# Substitutions in a helical minibinder against a replication protein A OB domain

## The starting design

The starting design is a 77-residue helical minibinder that lies across the strands of its target, a replication protein A OB domain-containing protein from Bdelloidea. All structures and binding effects described here are computed, and none is measured.

Target sequence: MHSIIDVEGRVLRDFGISTGERNGNIWSRRDIHIDQDGTHLSMTLWNSQARSVDRNMVGLNIKVKNVKVSWYDGARNLITMANSQLSIV

Starting binder sequence: MSVLELVEEVLEELERIDPKYAPFADEIRRILREEGASTERDFYGIIAELVDETTDEDKLDFLMLLFHLYRRKKAAQ

Predicted starting complex, target first:
Amino acid sequence: MHSIIDVEGRVLRDFGISTGERNGNIWSRRDIHIDQDGTHLSMTLWNSQARSVDRNMVGLNIKVKNVKVSWYDGARNLITMANSQLSIV
Amino acid sequence: MSVLELVEEVLEELERIDPKYAPFADEIRRILREEGASTERDFYGIIAELVDETTDEDKLDFLMLLFHLYRRKKAAQ
């Protein structure tokens, strides 16, 4: 099952921004873990969303609009998309 | 197992899960071949770019699964 949802929760872990270059452009990736009402969610932030908070995110309450979610093999996987929006709340 | 070998195993698995993923898997194979890509950083860069470029939900599902299955296989070896 897959869907597009809004996610709000407290960041439990921030693995930091990884970067690289492809065809002259910089890409970014940032993995975080979030607590949403007692549920531990793993989310990958791509590009502008990965760069949107310029400090360690642990302890922040965030809202992310337009998150792609998929269930596969008993695991929930979340990623940001081009139109996702992350804010500190 | 090398990055390219792991990626190919995941691409084959995704094609078995749903045949509609076959053209997306072929696109990944083409990009890897044409760019001489061999490292995990190369692979993640391809995913990062494609996630930004597409609004196709099937392709986004494919990219999401490709990324997560690759990492799962890597962690298991």

Binder helix 3 covers the target's Trp27 and Trp46, while helix 4 runs from the target's Lys68 past Ile79 toward Arg29 and Asp31. At the edges, helix 1 meets the target's Tyr72 and helix 2 forms a salt bridge with its Arg22. Each design applies substitutions to the incumbent, the best binder so far, and is compared with it.

## Around the target's Trp27 and Trp46

The first design changes glycine 45 to alanine in helix 3, where the glycine only grazes the target's Arg22 and Trp27. The variant is predicted to bind worse and is set aside. The new methyl group rests against both residues, but binder Tyr44 loses its packing on Trp27 and binder Glu49 its packing on Arg22. The helix may sit too close to the target here to accept a side chain without disturbing its neighbours.

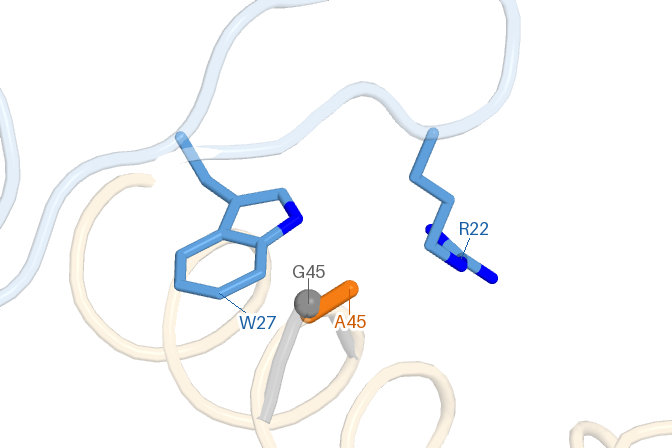
Glycine 45 to alanine beside the target's Arg22 and Trp27, with the old side chain in gray, the new one in orange and target residues in blue. The close-ups each come from a single predicted structure, whose polar contacts are dashed; only those that persist from model to model count as bonds in the text.

In helix 4, binder Phe67 lies against the target's Arg29, Thr44 and Trp46. Grafting phenylalanine 67 to tryptophan onto the incumbent loosens its predicted grip. The indole keeps those partners and adds a hydrogen bond to Thr44, but binder Glu57 and Leu60 lose their contacts with the target's Lys68 and Met81, respectively. The larger ring probably displaces the helix.

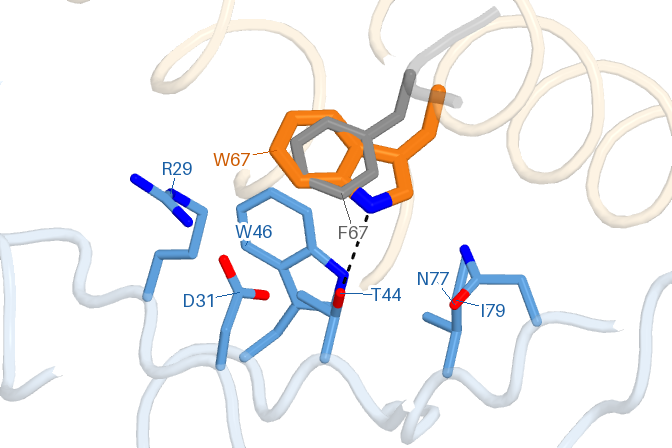
Phenylalanine 67 to tryptophan, with the target's Arg29, Thr44, Trp46 and Ile79.

## Helix 4 and the flanking helices

One design pairs isoleucine 31 to leucine with glutamate 57 to serine. Ile31 makes only glancing contact with the target's Arg22, and Glu57 forms a salt bridge with its Lys68. In the model, the variant looks neither better nor worse than the incumbent, which stays. Leu31 remains marginal and Ser57 hydrogen-bonds to Lys68, suggesting that a charge is not essential at position 57.

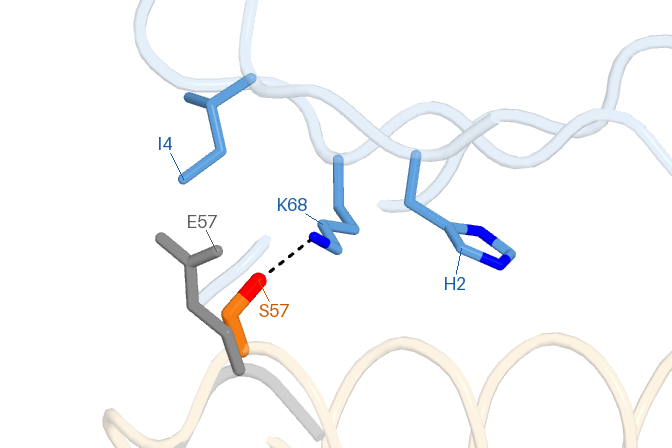
Glutamate 57 to serine, with the target's His2, Ile4 and Lys68.

Binder Arg71 forms a salt bridge with the target's Asp31 while lying near the similarly charged Arg29. Changing arginine 71 to glutamine appears detrimental to predicted binding. The glutamine only brushes Arg29 and gives up Asp31. In this setting, losing the salt bridge seems to cost more than relieving the repulsion gains.

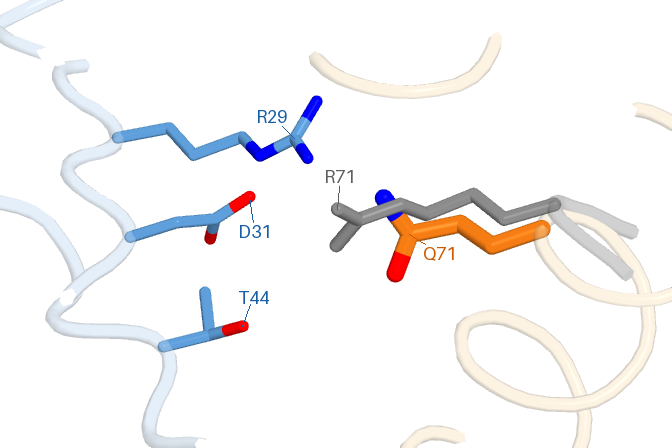
Arginine 71 to glutamine, with the target's Arg29, Asp31 and Thr44.

Isoleucine 31 to leucine is next combined with methionine 64 to valine. Ile31 lies at the fringe of the target's Arg22, whereas Met64 spreads over target Lys68, Val69, Ser70, Asn77, Leu78 and Ile79. This variant is predicted to bind better and becomes the incumbent, carrying both substitutions forward.

Leu31 still hardly reaches the target. Val64 gives up Val69 and Leu78, but binder Leu60 and Asp61 now pack against the target's Lys68, and binder Leu65 against its Ser70. The binder's Glu57 salt bridge and the hydrogen bond from Asp61 to target His2 disappear. A shorter side chain may let helix 4 settle closer, although valine is not tested alone and the gain belongs to the pair.

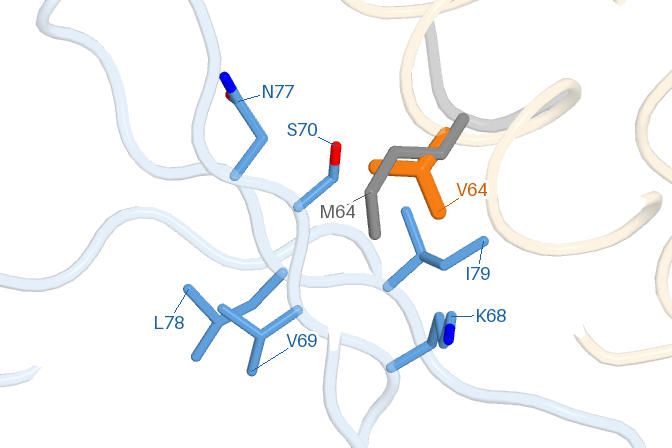
Methionine 64 to valine, with the target's Lys68, Val69, Ser70, Asn77, Leu78 and Ile79.

In helix 1, binder Ile17 rests on the target's Tyr72. Introducing isoleucine 17 to leucine leaves the modelled grip essentially unchanged, and the incumbent is retained. Leucine meets the same ring, which apparently accepts either branching pattern at this position.

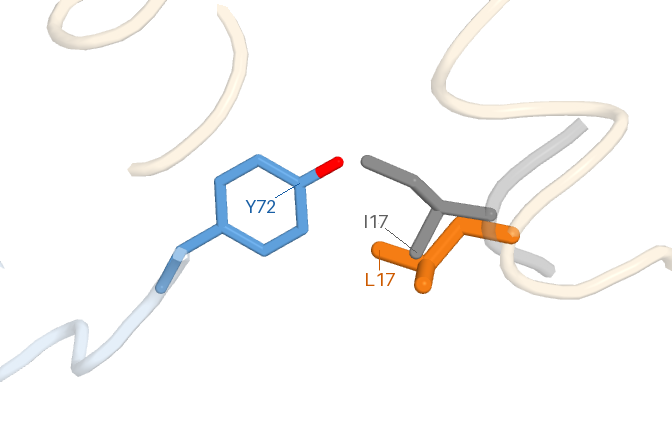
Isoleucine 17 to leucine beside the target's Tyr72.

## The strands around the target's Arg29 and Thr44

Another design changes phenylalanine 67 to threonine, removing the ring that contacts the target's Arg29, Thr44 and Trp46. It looks like a better binder in the prediction and becomes the incumbent.

Thr67 packs against target Thr44, Trp46 and Ile79, and its backbone hydrogen-bonds to Arg29. Binder His68 trades a hydrogen bond to the target's Asn77 for packing on Ser42 and Met43, and binder Val64 reaches target Leu78. Binder Asp52 and Asp61 lose some packing. Taken with the tryptophan result, this suggests that a compact residue lets the helix seat better against the strands.

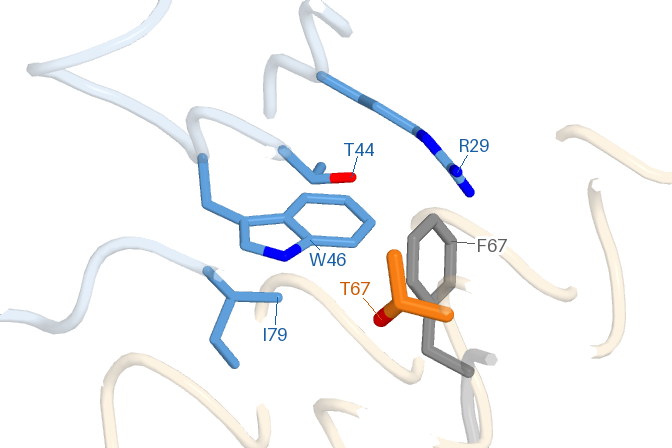
Phenylalanine 67 to threonine, with the target's Arg29, Thr44, Trp46 and Ile79.

Tyrosine 44 to glutamine is tested together with arginine 71 to asparagine. Tyr44 packs against the target's Trp27 and Arg29, and Arg71 now lies against its Phe15 as well as pairing with Asp31. The combination appears inconsequential for predicted binding and is not kept. Gln44 retains the tyrosine's partners and Asn71 hydrogen-bonds to Arg29 and Asp31, while binder Thr67 loses its backbone bond to Arg29. The new polar contacts may offset the losses, but the two effects cannot be separated.

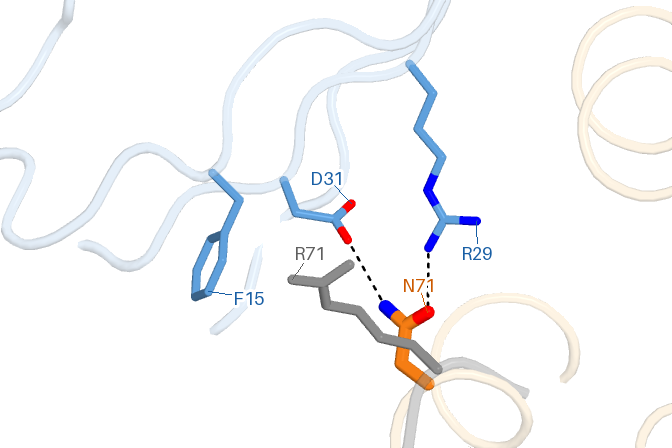
Arginine 71 to asparagine, with the target's Phe15, Arg29 and Asp31.

Binder His68 contacts the target's Ser42, Met43 and Asn77 and hydrogen-bonds to the backbone of Leu78. With histidine 68 changed to tyrosine, the design is predicted to bind far worse. The tyrosine lies against target Tyr72 and Asn77 instead, without the backbone bond. Binder Val64 also loses target Leu78, and binder Thr67 its bond to Arg29. The larger ring probably cannot occupy the polar niche that histidine fits.

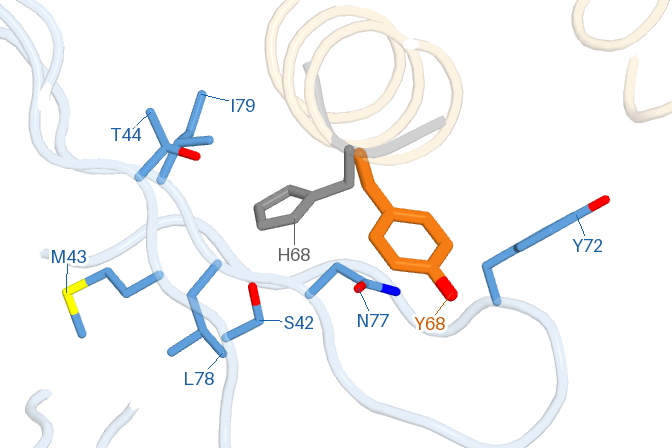
Histidine 68 to tyrosine, with the target's Ser42, Met43, Tyr72, Asn77 and Leu78.

In helix 3, arginine 41 to valine accompanies isoleucine 46 to valine. Arg41 hydrogen-bonds to the backbone of the target's Thr19 and packs against Trp27, while Ile46 now only skims its Arg22. Adding this pair to the incumbent weakens its computed hold. Val41 keeps Trp27 but cannot bond to Thr19, Val46 stays marginal, and binder Thr67 loses its bond to target Arg29. The missing hydrogen bonds are a plausible cause, though neither substitution is isolated.

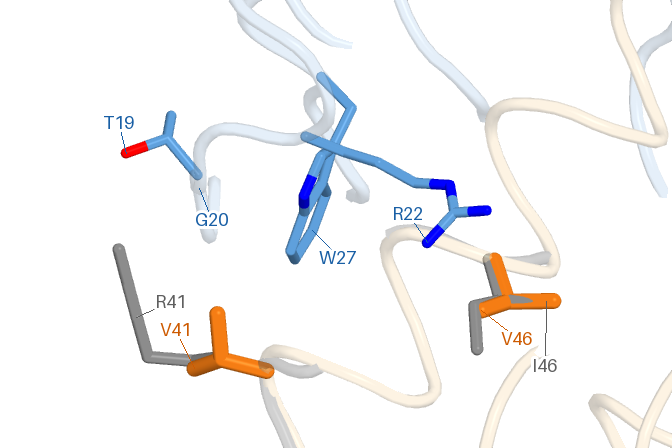
Arginine 41 to valine and isoleucine 46 to valine, with the target's Thr19, Gly20, Arg22 and Trp27.

Arginine 71 to glutamine is now applied to the current incumbent, in which the arginine contacts the target's Phe15 and Asp31 close to Arg29. The variant looks about equal in predicted binding, so the arginine stays. Gln71 packs against Arg29, which it only brushed in the starting background, and binder Thr67 loses its bond to that residue. The closer packing may make up for the salt bridge, so the value of Arg71 seems to depend on its surroundings.

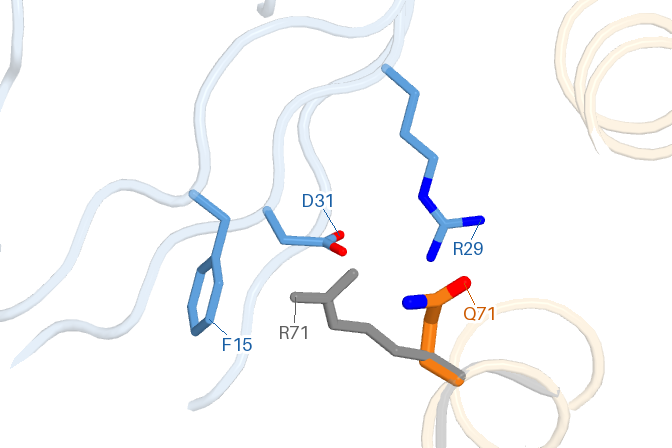
Arginine 71 to glutamine, with the target's Phe15, Arg29 and Asp31.

Binder Thr67 sits against the target's Thr44, Trp46 and Ile79, with its backbone bonded to Arg29. Changing threonine 67 to glutamate appears strongly detrimental to predicted binding. Glutamate gains a salt bridge with Arg29 and a hydrogen bond to Thr44 but leaves Trp46 and Ile79. Binder Val64, His68 and Arg71 also lose packing. The ion pair probably cannot repay the lost nonpolar contact and the cost of placing a longer, charged group in a tight site.

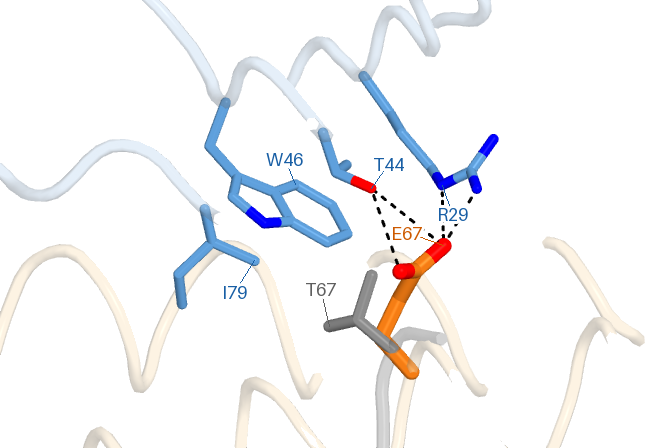
Threonine 67 to glutamate, with the target's Arg29, Thr44, Trp46 and Ile79.

## The patch at the target's Trp46 and Ile79

In helix 3, binder Val51 packs against the target's Trp46 and Ile79. A design with valine 51 changed to tyrosine is expected to bind much worse. The ring keeps both partners, extends to target Thr80 and Met81, and hydrogen-bonds to the Thr80 backbone. However, binder Ala48 loses its backbone bond to target Asn47, and binder Leu60 leaves Lys68 and Met81. The added bulk likely pushes neighbouring parts of the binder out of place.

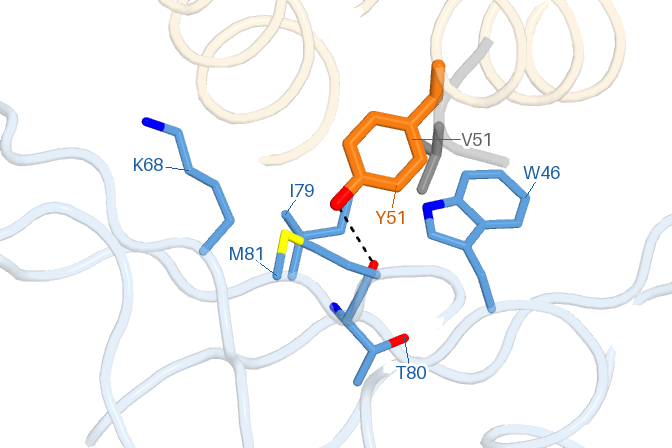
Valine 51 to tyrosine, with the target's Trp46, Ile79, Thr80 and Met81.

Valine 51 to aspartate places a small acidic group at the same contact with the target's Trp46 and Ile79. This substitution sharply loosens the predicted grip. The model yields no reliable bound arrangement, so no new contacts can be assigned. Burying a carboxylate against these nonpolar side chains would probably be costly.

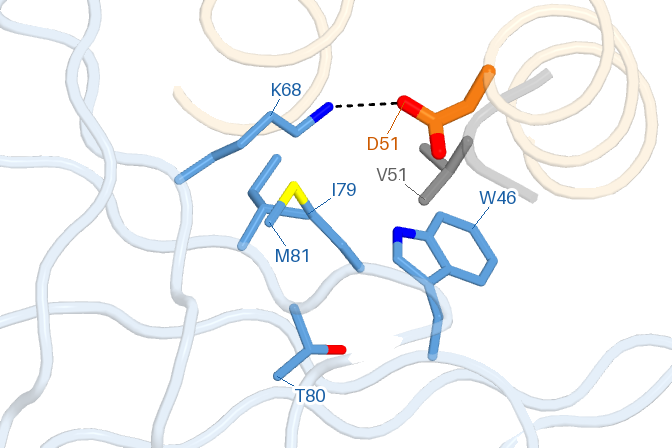
Valine 51 to aspartate, with the target's Trp46, Lys68, Ile79 and Met81.

## From the target's Arg22 to Ser70 and Tyr72

In helix 2, binder Glu35 forms a salt bridge with the target's Arg22. The glutamate 35 to aspartate variant looks no stronger or weaker than the incumbent in the prediction and is not adopted. The salt bridge persists, presumably because the flexible arginine can reach the shorter side chain.

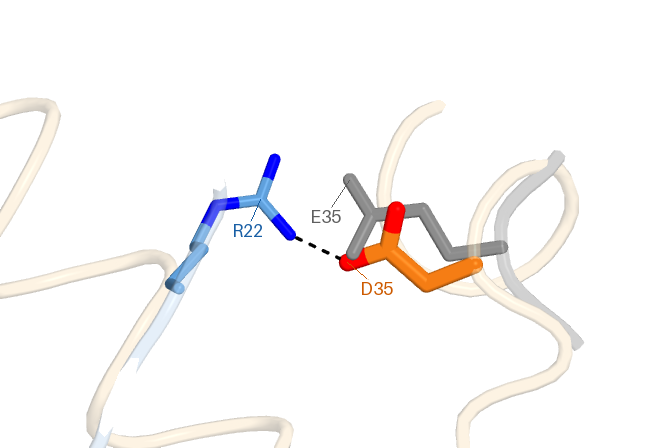
Glutamate 35 to aspartate beside the target's Arg22.

Binder Val64 contacts the target's Lys68, Ser70, Asn77, Leu78 and Ile79. Changing valine 64 to glutamate appears unfavorable for computed binding. Glutamate hydrogen-bonds to Ser70 but loses Lys68 and Leu78. Binder Leu65 also leaves Ser70, and binder Thr67 loses target Thr44 and its bond to Arg29. A longer, charged side chain seems to disturb the close seating of helix 4.

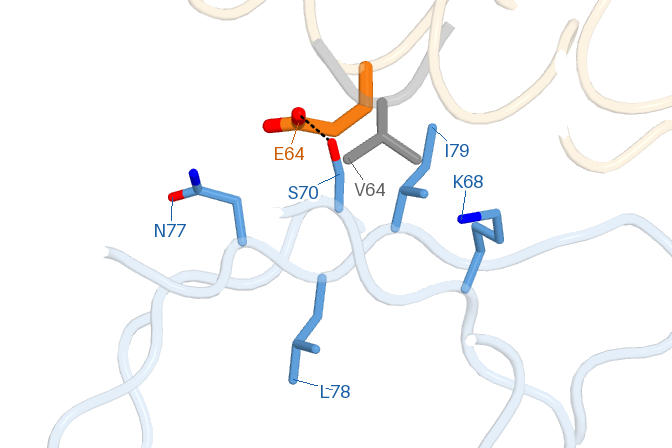
Valine 64 to glutamate, with the target's Lys68, Ser70, Asn77, Leu78 and Ile79.

Binder Leu69 rests on the target's Tyr72. With leucine 69 changed to isoleucine, the design is predicted to bind better and becomes the incumbent. Isoleucine packs against the same ring, and binder Val64 loses its contact with target Leu78. These contacts do not explain the gain.

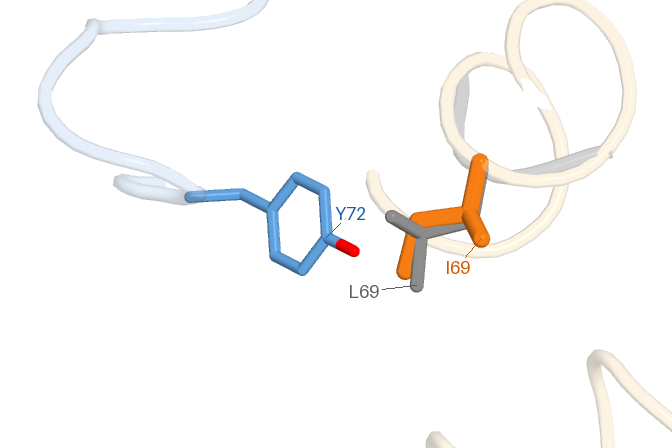
Leucine 69 to isoleucine beside the target's Tyr72.

## What the predictions favor

The best design overall carries isoleucine 31 to leucine, methionine 64 to valine, phenylalanine 67 to threonine and leucine 69 to isoleucine. It is predicted to bind far better than the starting design, and its interface is modelled with confidence.

Final binder sequence: MSVLELVEEVLEELERIDPKYAPFADEIRRLLREEGASTERDFYGIIAELVDETTDEDKLDFLVLLTHIYRRKKAAQ

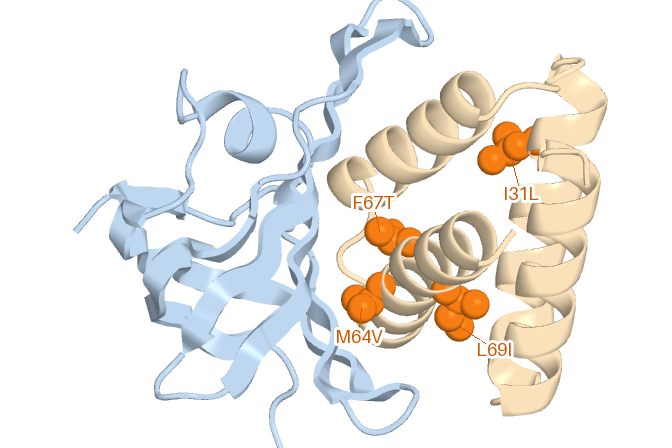
The final complex, with the target in pale blue, the binder in pale orange and the side chains that differ from the start as orange spheres.

The predictions favor compact, uncharged side chains where helices 3 and 4 meet the target's Trp46 and Ile79: valine at binder position 51, threonine at 67 and valine at 64, the last introduced together with Leu31. They also favor glycine at binder position 45 beside target Trp27, histidine at 68 bonded to the target's Leu78 backbone, and isoleucine at 69 against target Tyr72. Binder Arg41 and Ile46 are best left in place, on the evidence of their joint replacement.

The rim is more permissive. Binder position 17 accepts leucine or isoleucine, and position 35 either acidic residue. Arginine at 71 suits the target's Asp31, although its predicted advantage depends on the background.

The substitutions to avoid are large aromatics at binder positions 51, 67 and 68 and acidic residues at 51, 64 and 67. Several of these add a hydrogen bond or salt bridge and still lower predicted binding, apparently because this target rewards the close fit of the whole helix more than any one added contact.